Scientist: The target is acylphosphatase from Ruminococcus: MLTKRKKVRKYIRFYGQVQAVGFRWRTMQAAQLYGATGWVRNEYDDSVSMEIQGTERQIDDVIAALDRGSYIVIERMEVKQLEPVEDENGFRVKYH

The starting minibinder is: EGSYTGRVLKPRKGKTRPLLEIEYEDGNDGESSDLYYYIPKDVDAEKVAEEVKKVLPKLDLDKEKERKKLLKAVRKAKKKYKKEQ

The two are predicted to dock like this:
Amino acid sequence: MLTKRKKVRKYIRFYGQVQAVGFRWRTMQAAQLYGATGWVRNEYDDSVSMEIQGTERQIDDVIAALDRGSYIVIERMEVKQLEPVEDENGFRVKYH
Amino acid sequence: EGSYTGRVLKPRKGKTRPLLEIEYEDGNDGESSDLYYYIPKDVDAEKVAEEVKKVLPKLDLDKEKERKKLLKAVRKAKKKYKKEQ
Repeated sequence: MLTKRKKVRKYIRFYGQVQAVGFRWRTMQAAQLYGATGWVRNEYDDSVSMEIQGTERQIDDVIAALDRGSYIVIERMEVKQLEPVEDENGFRVKYH
Repeated sequence: EGSYTGRVLKPRKGKTRPLLEIEYEDGNDGESSDLYYYIPKDVDAEKVAEEVKKVLPKLDLDKEKERKKLLKAVRKAKKKYKKEQ
């Protein structure tokens, strides 16, 4: 019997070639596939921001999928830890 | 002022490029923040890390302008330490 992994929540800002390359759609697909919840948003400075909640493995798998995306070139990420939220379902695109 | 660490994280099973991870404390509340820079496989990531660590004490990473200075240093080091074949 395996111990259930702790869920964590992270704020991540992605910089590089990350807008107009299907980044947000690919994030939603990967989050749904791996069971992570949260949201993703384009920013005015051409970066993409994301809050993502799941186990460390789930979050790592989503990020790996993004790094393999066609036309996506992640140069750097800024990551902050956040408190997990309750009652969050799914993964969505947010707008300003 | 916070403390800084820097290390190279190797990719799992070749699915991603190496990462340069820089951890710093965010202001005076003690909360940690992480910066990750992807390093191309044809670049010596350890030498990039060594060179970037020389500039970290000069930077206040709580400020975006200073994080842009770090980005420029990382880009310069990546060009400098491209592996020969």

The structures and binding effects we discuss are all computed, not measured.

Which way does affinity move with p.Arg12Tyr/p.Tyr38Leu?

Colleague: The binder's loop residue Arg12 forms a salt bridge with target Asp61, close to Arg57. Its Tyr38 lies against target Asp67, Ile74 and Met77, with a backbone hydrogen bond to Glu75. Predicted affinity falls steeply, and no reliable complex emerges. Losing either the charge or the ring could be responsible.

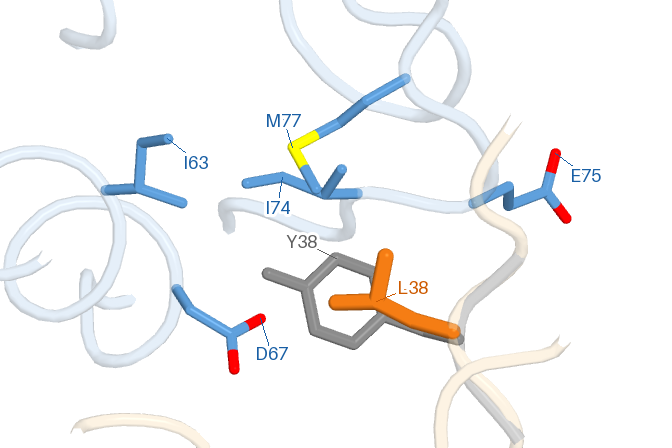
The p.Tyr38Leu site near target Asp67, Ile74 and Met77, with the old side chain gray, the new one orange and target residues blue. In every panel, a dashed line is a polar contact in that particular model; the text goes by what most predictions agree on, which may be fewer bonds.

Scientist: Should I worry about p.Tyr37Ala/p.Lys82Leu?

Colleague: Binder Tyr37 rests on target Arg76, while Lys82 has no lasting contact. Yes, binding is predicted to worsen greatly, with no dependable placement on the target. Alanine removes a packing surface and leucine makes a loop greasier, but their effects can't be separated.

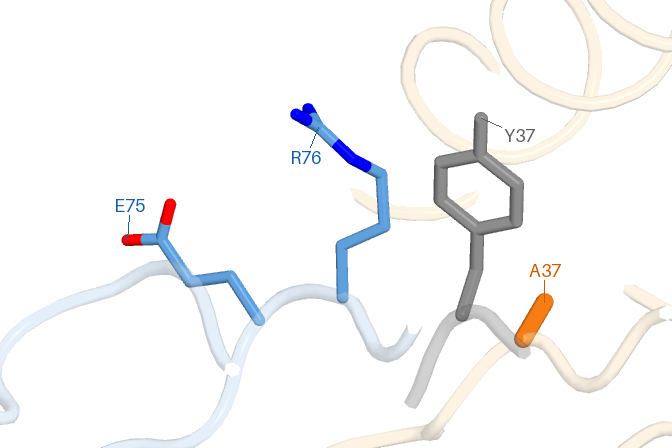
The p.Tyr37Ala site beside target Glu75 and Arg76.

Scientist: Is p.Arg17Leu/p.Asp26Glu better, worse or the same?

Colleague: Binder Arg17 pairs with target Asp67 and hydrogen-bonds to the backbone of Ile74, and binder Asp26 pairs with target Lys80. The prediction is far worse, without a convincing bound structure. Glutamate keeps its charge, whereas leucine can make neither of arginine's bonds, so I suspect position 17.

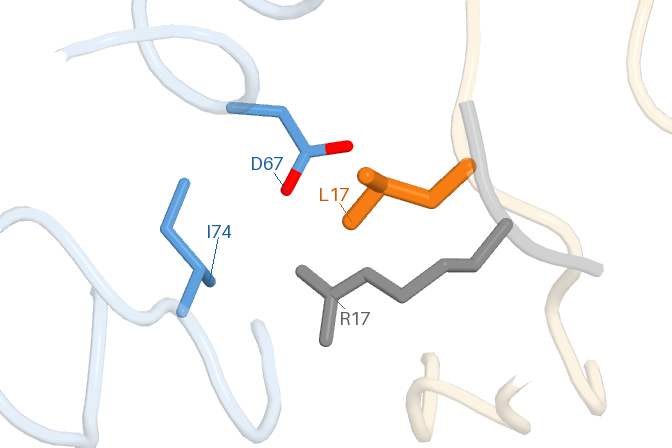
The p.Arg17Leu variant overlaid on the earlier pose, with target Asp67 and Ile74.

Scientist: Weaker or stronger with p.Ser33Arg?

Colleague: Ser33, on the binder's third strand, hydrogen-bonds to target Lys80. The variant is predicted to be stronger and becomes the working design. Arg33 lies along Lys80, although both are positive and binder Asp26 loses its bridge to that lysine. Contact between the long side chains may outweigh the repulsion.

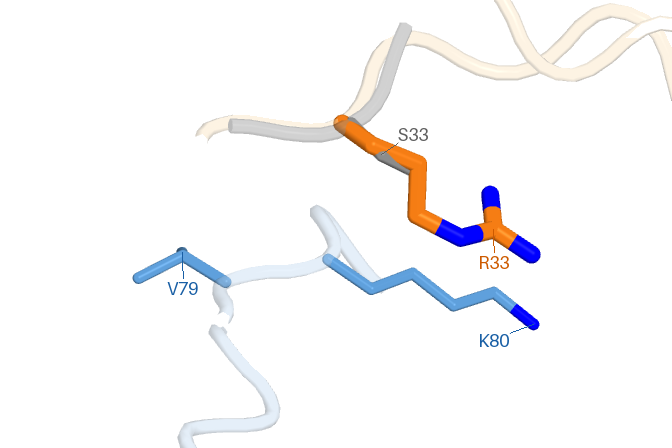
The p.Ser33Arg site with target Val79 and Lys80.

Scientist: Where does affinity go with p.Arg12Tyr/p.Asp34Ala/p.Tyr38His/p.Arg67Lys?

Colleague: Besides the Arg12 and Tyr38 contacts, this involves binder Asp34, backbone-bonded to target Val79, and binder Arg67, paired with target Glu78. Sharply downward, in the prediction. Ala34 and Lys67 preserve those bonds, but Tyr12 only grazes target Asp60, His38 keeps just its backbone bond, and binder Leu71 leaves target Arg76. The lost salt bridge and packing probably add up.

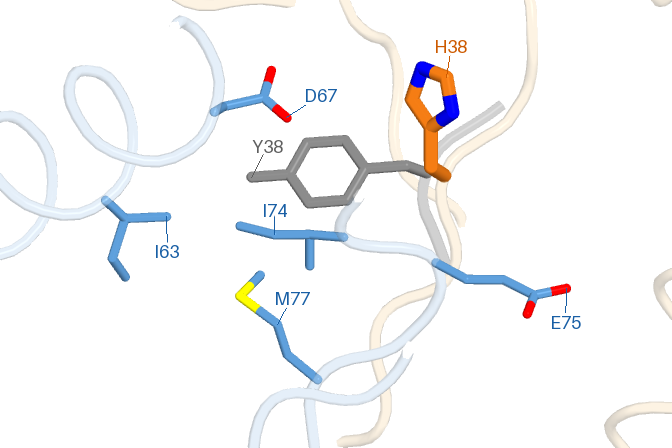
The p.Tyr38His site with target Asp67, Ile74, Glu75 and Met77.

Scientist: Is p.Arg12Ile alone a risk?

Colleague: It replaces the arginine bridging to target Asp61. Yes, modelled binding is weaker. Ile12 finds no steady partner, which suggests that this acidic spot on the target needs arginine's reach and charge.

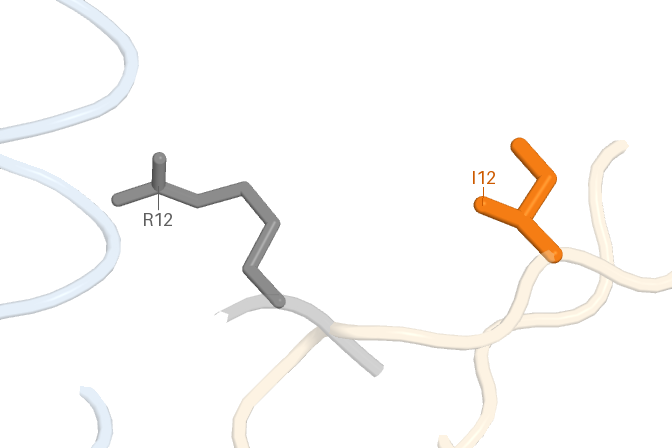
The p.Arg12Ile site, with the old binder overlaid on the new pose and no target residue close enough to show.

Scientist: How does p.Leu35Gly compare with the working design?

Colleague: Binder Leu35 sits against target Glu78, midway along the strand that pairs with the target. It is predicted to be much worse, with no trustworthy pose. Glycine removes the packing and probably loosens the strand too.

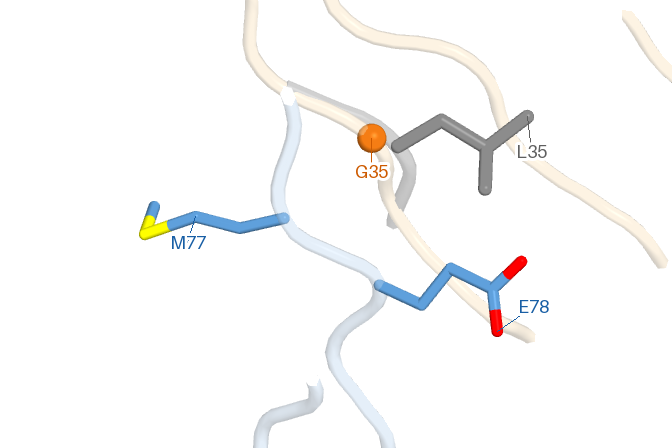
The p.Leu35Gly site opposite target Met77 and Glu78.

Scientist: Does p.Asp34Thr/p.Tyr38Phe weaken or strengthen binding?

Colleague: Binder Asp34 holds target Val79 through its backbone, and Tyr38 covers target Asp67, Ile74 and Met77. Binding is expected to strengthen, so both mutations join the working design. The backbone bonds persist, and Phe38 adds packing against target Glu75. Threonine favors strands and phenylalanine suits a largely nonpolar patch, so either could help.

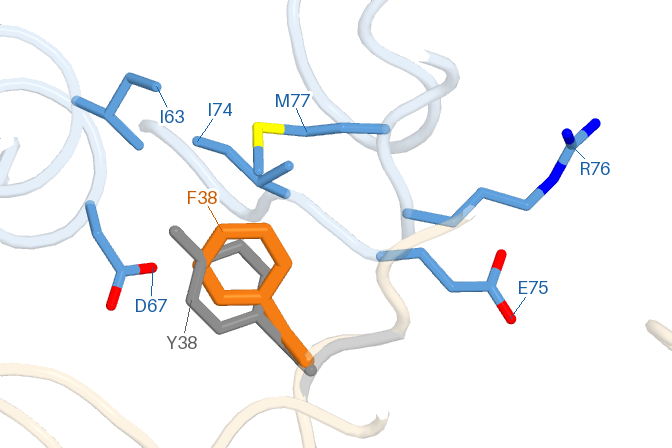
The p.Tyr38Phe site among target Asp67, Ile74, Glu75 and Met77.

Scientist: In which direction does p.Pro18Ala take affinity?

Colleague: Binder Pro18 follows Arg17 in the loop and has no regular target contact. Downward, by prediction. Ala18 has none either, but binder Arg12 switches from target Asp61 to Asp60 and leaves Arg57. Those contacts don't explain the loss, though proline may help hold the loop's shape.

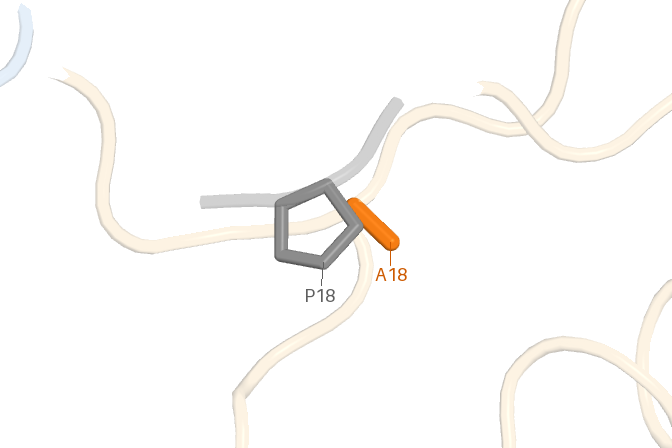
The p.Pro18Ala site, with no target residue near enough to draw.

Scientist: Should p.Arg12Leu/p.Glu31Met/p.Leu35Lys/p.Phe38Thr concern me?

Colleague: Binder Arg12 and Glu31 pair with target Asp61 and Lys80, Leu35 touches Glu78, and Phe38 covers the patch around Ile74. Yes, predicted binding drops heavily and no credible complex forms. Both salt-bridging charges and the ring go together, so no single mutation can be blamed.

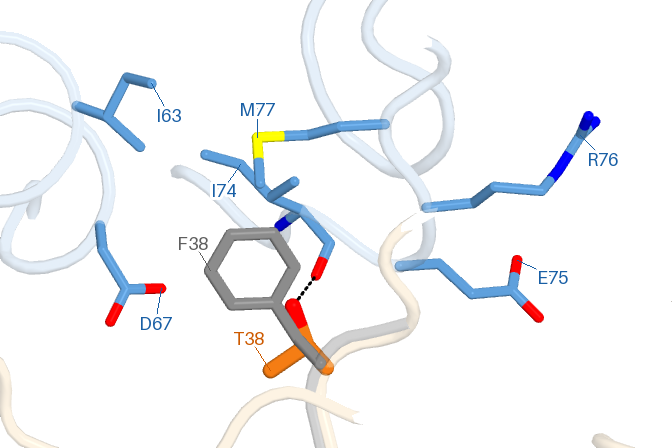
The p.Phe38Thr site with target Asp67, Ile74, Glu75 and Met77.

Scientist: Better, worse or the same with p.Glu31Gln?

Colleague: This isolates the binder glutamate paired with target Lys80. Predicted binding is about the same, and the working design keeps Glu31. Gln31 only brushes target Lys80 and Gln81, so that salt bridge seems to contribute little.

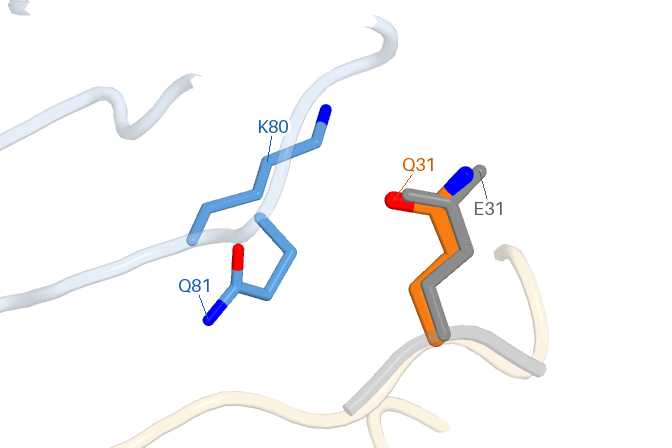
The p.Glu31Gln site near target Lys80 and Gln81.

Scientist: Is p.Arg17Lys/p.Arg75Lys weaker or stronger?

Colleague: Binder Arg17 bonds to target Asp67 and the Ile74 backbone, while the binder's helical Arg75 pairs with target Glu75. Weaker, as modelled. Both lysines keep their salt bridges, but the Ile74 bond disappears, as does binder Arg12's bridge to Asp61. Arginine's branched tip may hold two partners where lysine manages one.

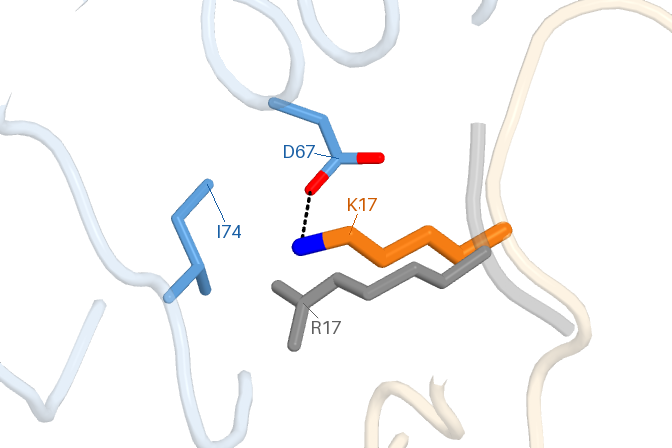
The p.Arg17Lys site with target Asp67 and Ile74.

Scientist: Does affinity rise or fall with p.Tyr36Phe/p.Arg75Leu?

Colleague: Binder Tyr36 lies over target Met77 and Val79, backbone-bonded to Met77, and Arg75 pairs with target Glu75. It is predicted to fall. Phe36 keeps the same contacts while Leu75 loses touch. That points to the missing salt bridge, though the tyrosine hydroxyl could matter too.

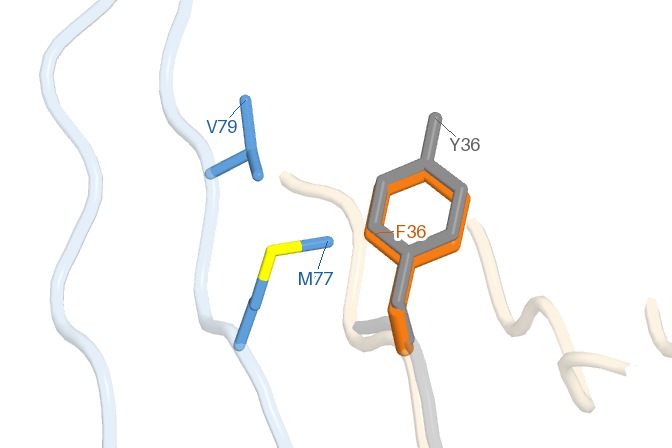
The p.Tyr36Phe site over target Met77 and Val79.

Scientist: Could p.Lys15Met/p.Tyr37Ser damage binding?

Colleague: Binder Lys15 has no stable partner, and Tyr37 leans on target Arg76. No, the pair should enhance predicted binding, and it enters the working design. Met15 settles on Ala64 in the target's helix, and binder Thr16 bonds to Asp67. Ser37 hardly touches Glu75 and Arg76, but binder Leu35 shifts from Glu78 onto Arg76. Binder Glu31 also packs against Lys80, while Phe38 leaves Asp67. The new nonpolar loop contact plausibly helps, and a ring at 37 appears dispensable here.

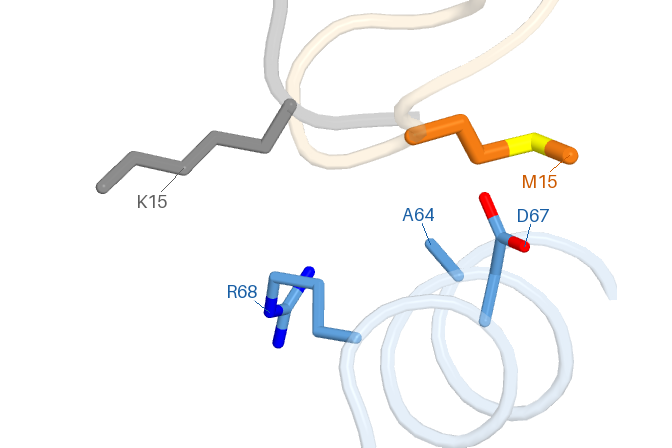
The p.Lys15Met site by target Ala64, Asp67 and Arg68.

Scientist: How does p.Met15Lys/p.Tyr24Val/p.Glu31Gly/p.Arg33Ile measure up?

Colleague: Binder Met15 touches target Ala64, Glu31 and Arg33 both contact target Lys80, and Tyr24 has no steady target contact. Far worse by prediction, with no reliable docking. Contacts at both ends of the interface may be lost, and the changes at 24 and 31 could unsettle the binder's sheet.

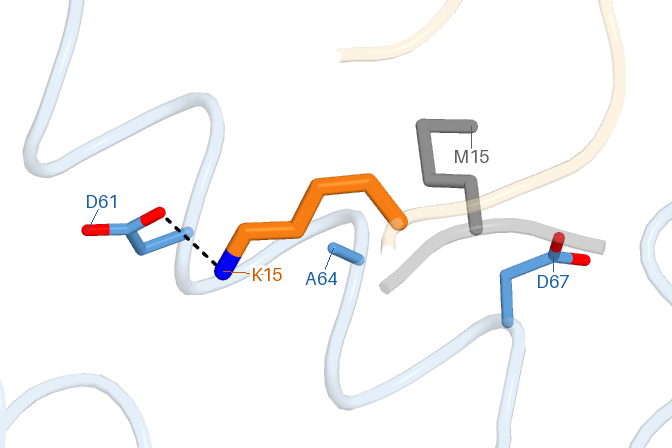
The p.Met15Lys site near target Asp61, Ala64 and Asp67.

Scientist: Weaker or stronger with p.Arg33Gln/p.Phe38Leu?

Colleague: Binder Arg33 lies along target Lys80, and Phe38 spans Ile74, Glu75 and Met77. Much weaker, in the model. Gln33 just skims Val79, and Leu38 keeps its backbone bond but packs only against Ile74. Binder Met15 reaches Asp67, but Thr16 loses that residue and Asp29 loses Lys80. Both replacements seem too small to cover the same surface.

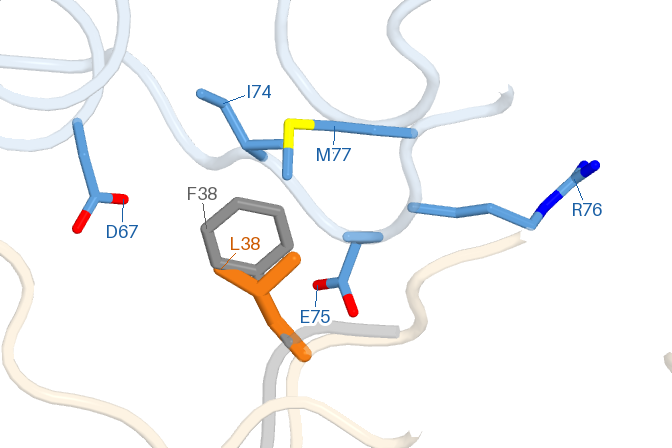
The p.Phe38Leu site with target Ile74, Glu75 and Met77.

Scientist: Which way does p.Thr34Tyr/p.Tyr36Gln move affinity?

Colleague: Binder Thr34 and Tyr36 make backbone bonds to target Val79 and Met77 respectively, and Tyr36 covers both side chains. Steeply downward, as computed. Those contacts survive, Tyr34 adds packing on Val79, and binder Ser37 bonds to the Glu75 backbone. However, binder Thr16 loses Asp67 and Leu35 loses Arg76. The contacts hardly explain so large a drop, though polar glutamine may cover this nonpolar patch poorly.

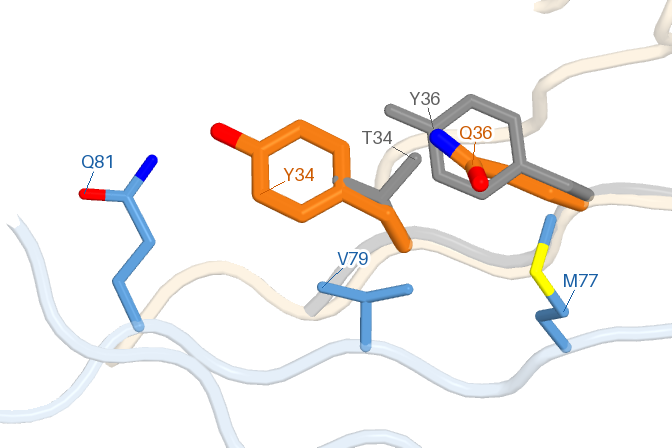
The p.Thr34Tyr/p.Tyr36Gln sites with target Met77, Val79 and Gln81.

Scientist: Need I worry about p.Gly6Ile/p.Glu25Ile/p.Asp62Ser/p.Lys68Gln?

Colleague: None of these binder residues steadily touches the target. Gly6 and Glu25 are in strands, Asp62 in a loop and Lys68 in a helix. No, predicted binding improves, and all four are kept. The replacements make no steady contact either, while binder Met15 gains target Asp67 and Thr16 loses it. The reason is unclear, but strand-favoring isoleucines may firm up the binder's sheet.

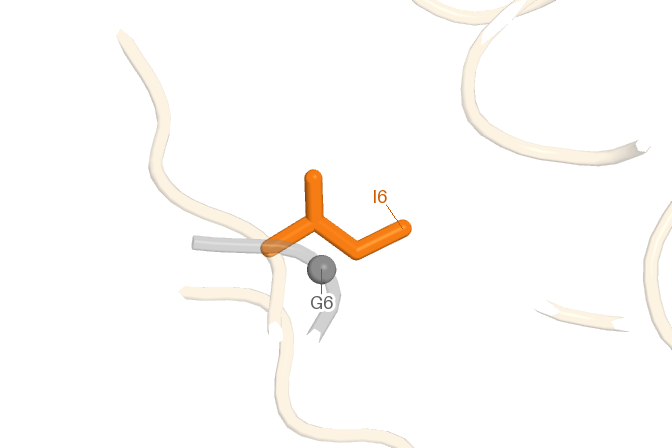
The p.Gly6Ile site, with no target residue within drawing range.

Scientist: Which design is best overall?

Colleague: That last variant, which also carries p.Lys15Met/p.Ser33Arg/p.Asp34Thr/p.Tyr37Ser/p.Tyr38Phe. Its interface is modelled with confidence, and it is predicted to bind far better than the starting design.

Its sequence is: EGSYTIRVLKPRKGMTRPLLEIEYIDGNDGESRTLYSFIPKDVDAEKVAEEVKKVLPKLDLSKEKERQKLLKAVRKAKKKYKKEQ

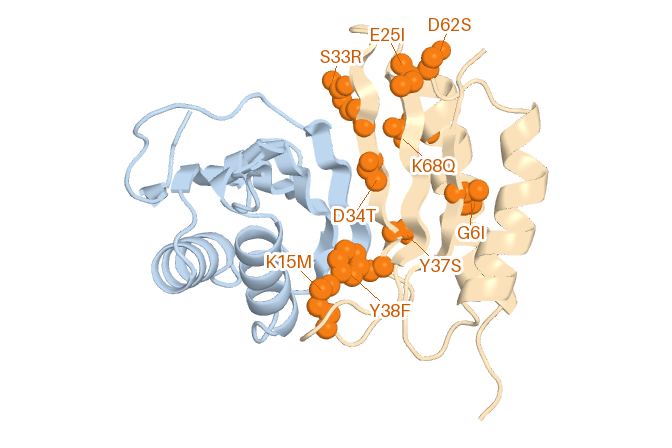
The final complex, with the target pale blue, the binder pale orange and side chains that differ from the start as orange spheres.

Scientist: So what does this target want from a binder?

Colleague: The predictions favor a strand that pairs backbone to backbone with target Glu75, Met77 and Val79, through binder positions 38, 36 and 34. They favor phenylalanine at 38 over Ile74 and Met77, tyrosine at 36 over Met77 and Val79, and leucine at 35, which joins binder Leu71 against Arg76. Target Lys80 takes a long arginine at 33, with binder Glu31 and Asp29 alongside.

Against the target's helix, they favor a loop with Arg12 reaching Asp60 or Asp61, nonpolar Met15 on Ala64, and Arg17 linking Asp67 to the Ile74 backbone, perhaps braced by Pro18.

Avoid glycine in the pairing strand, uncharged residues at 12 and alanine at 18. Be wary of smaller side chains at 38 and of replacing Arg17, Tyr36 or Arg75, although the predicted losses there all come from combined mutations.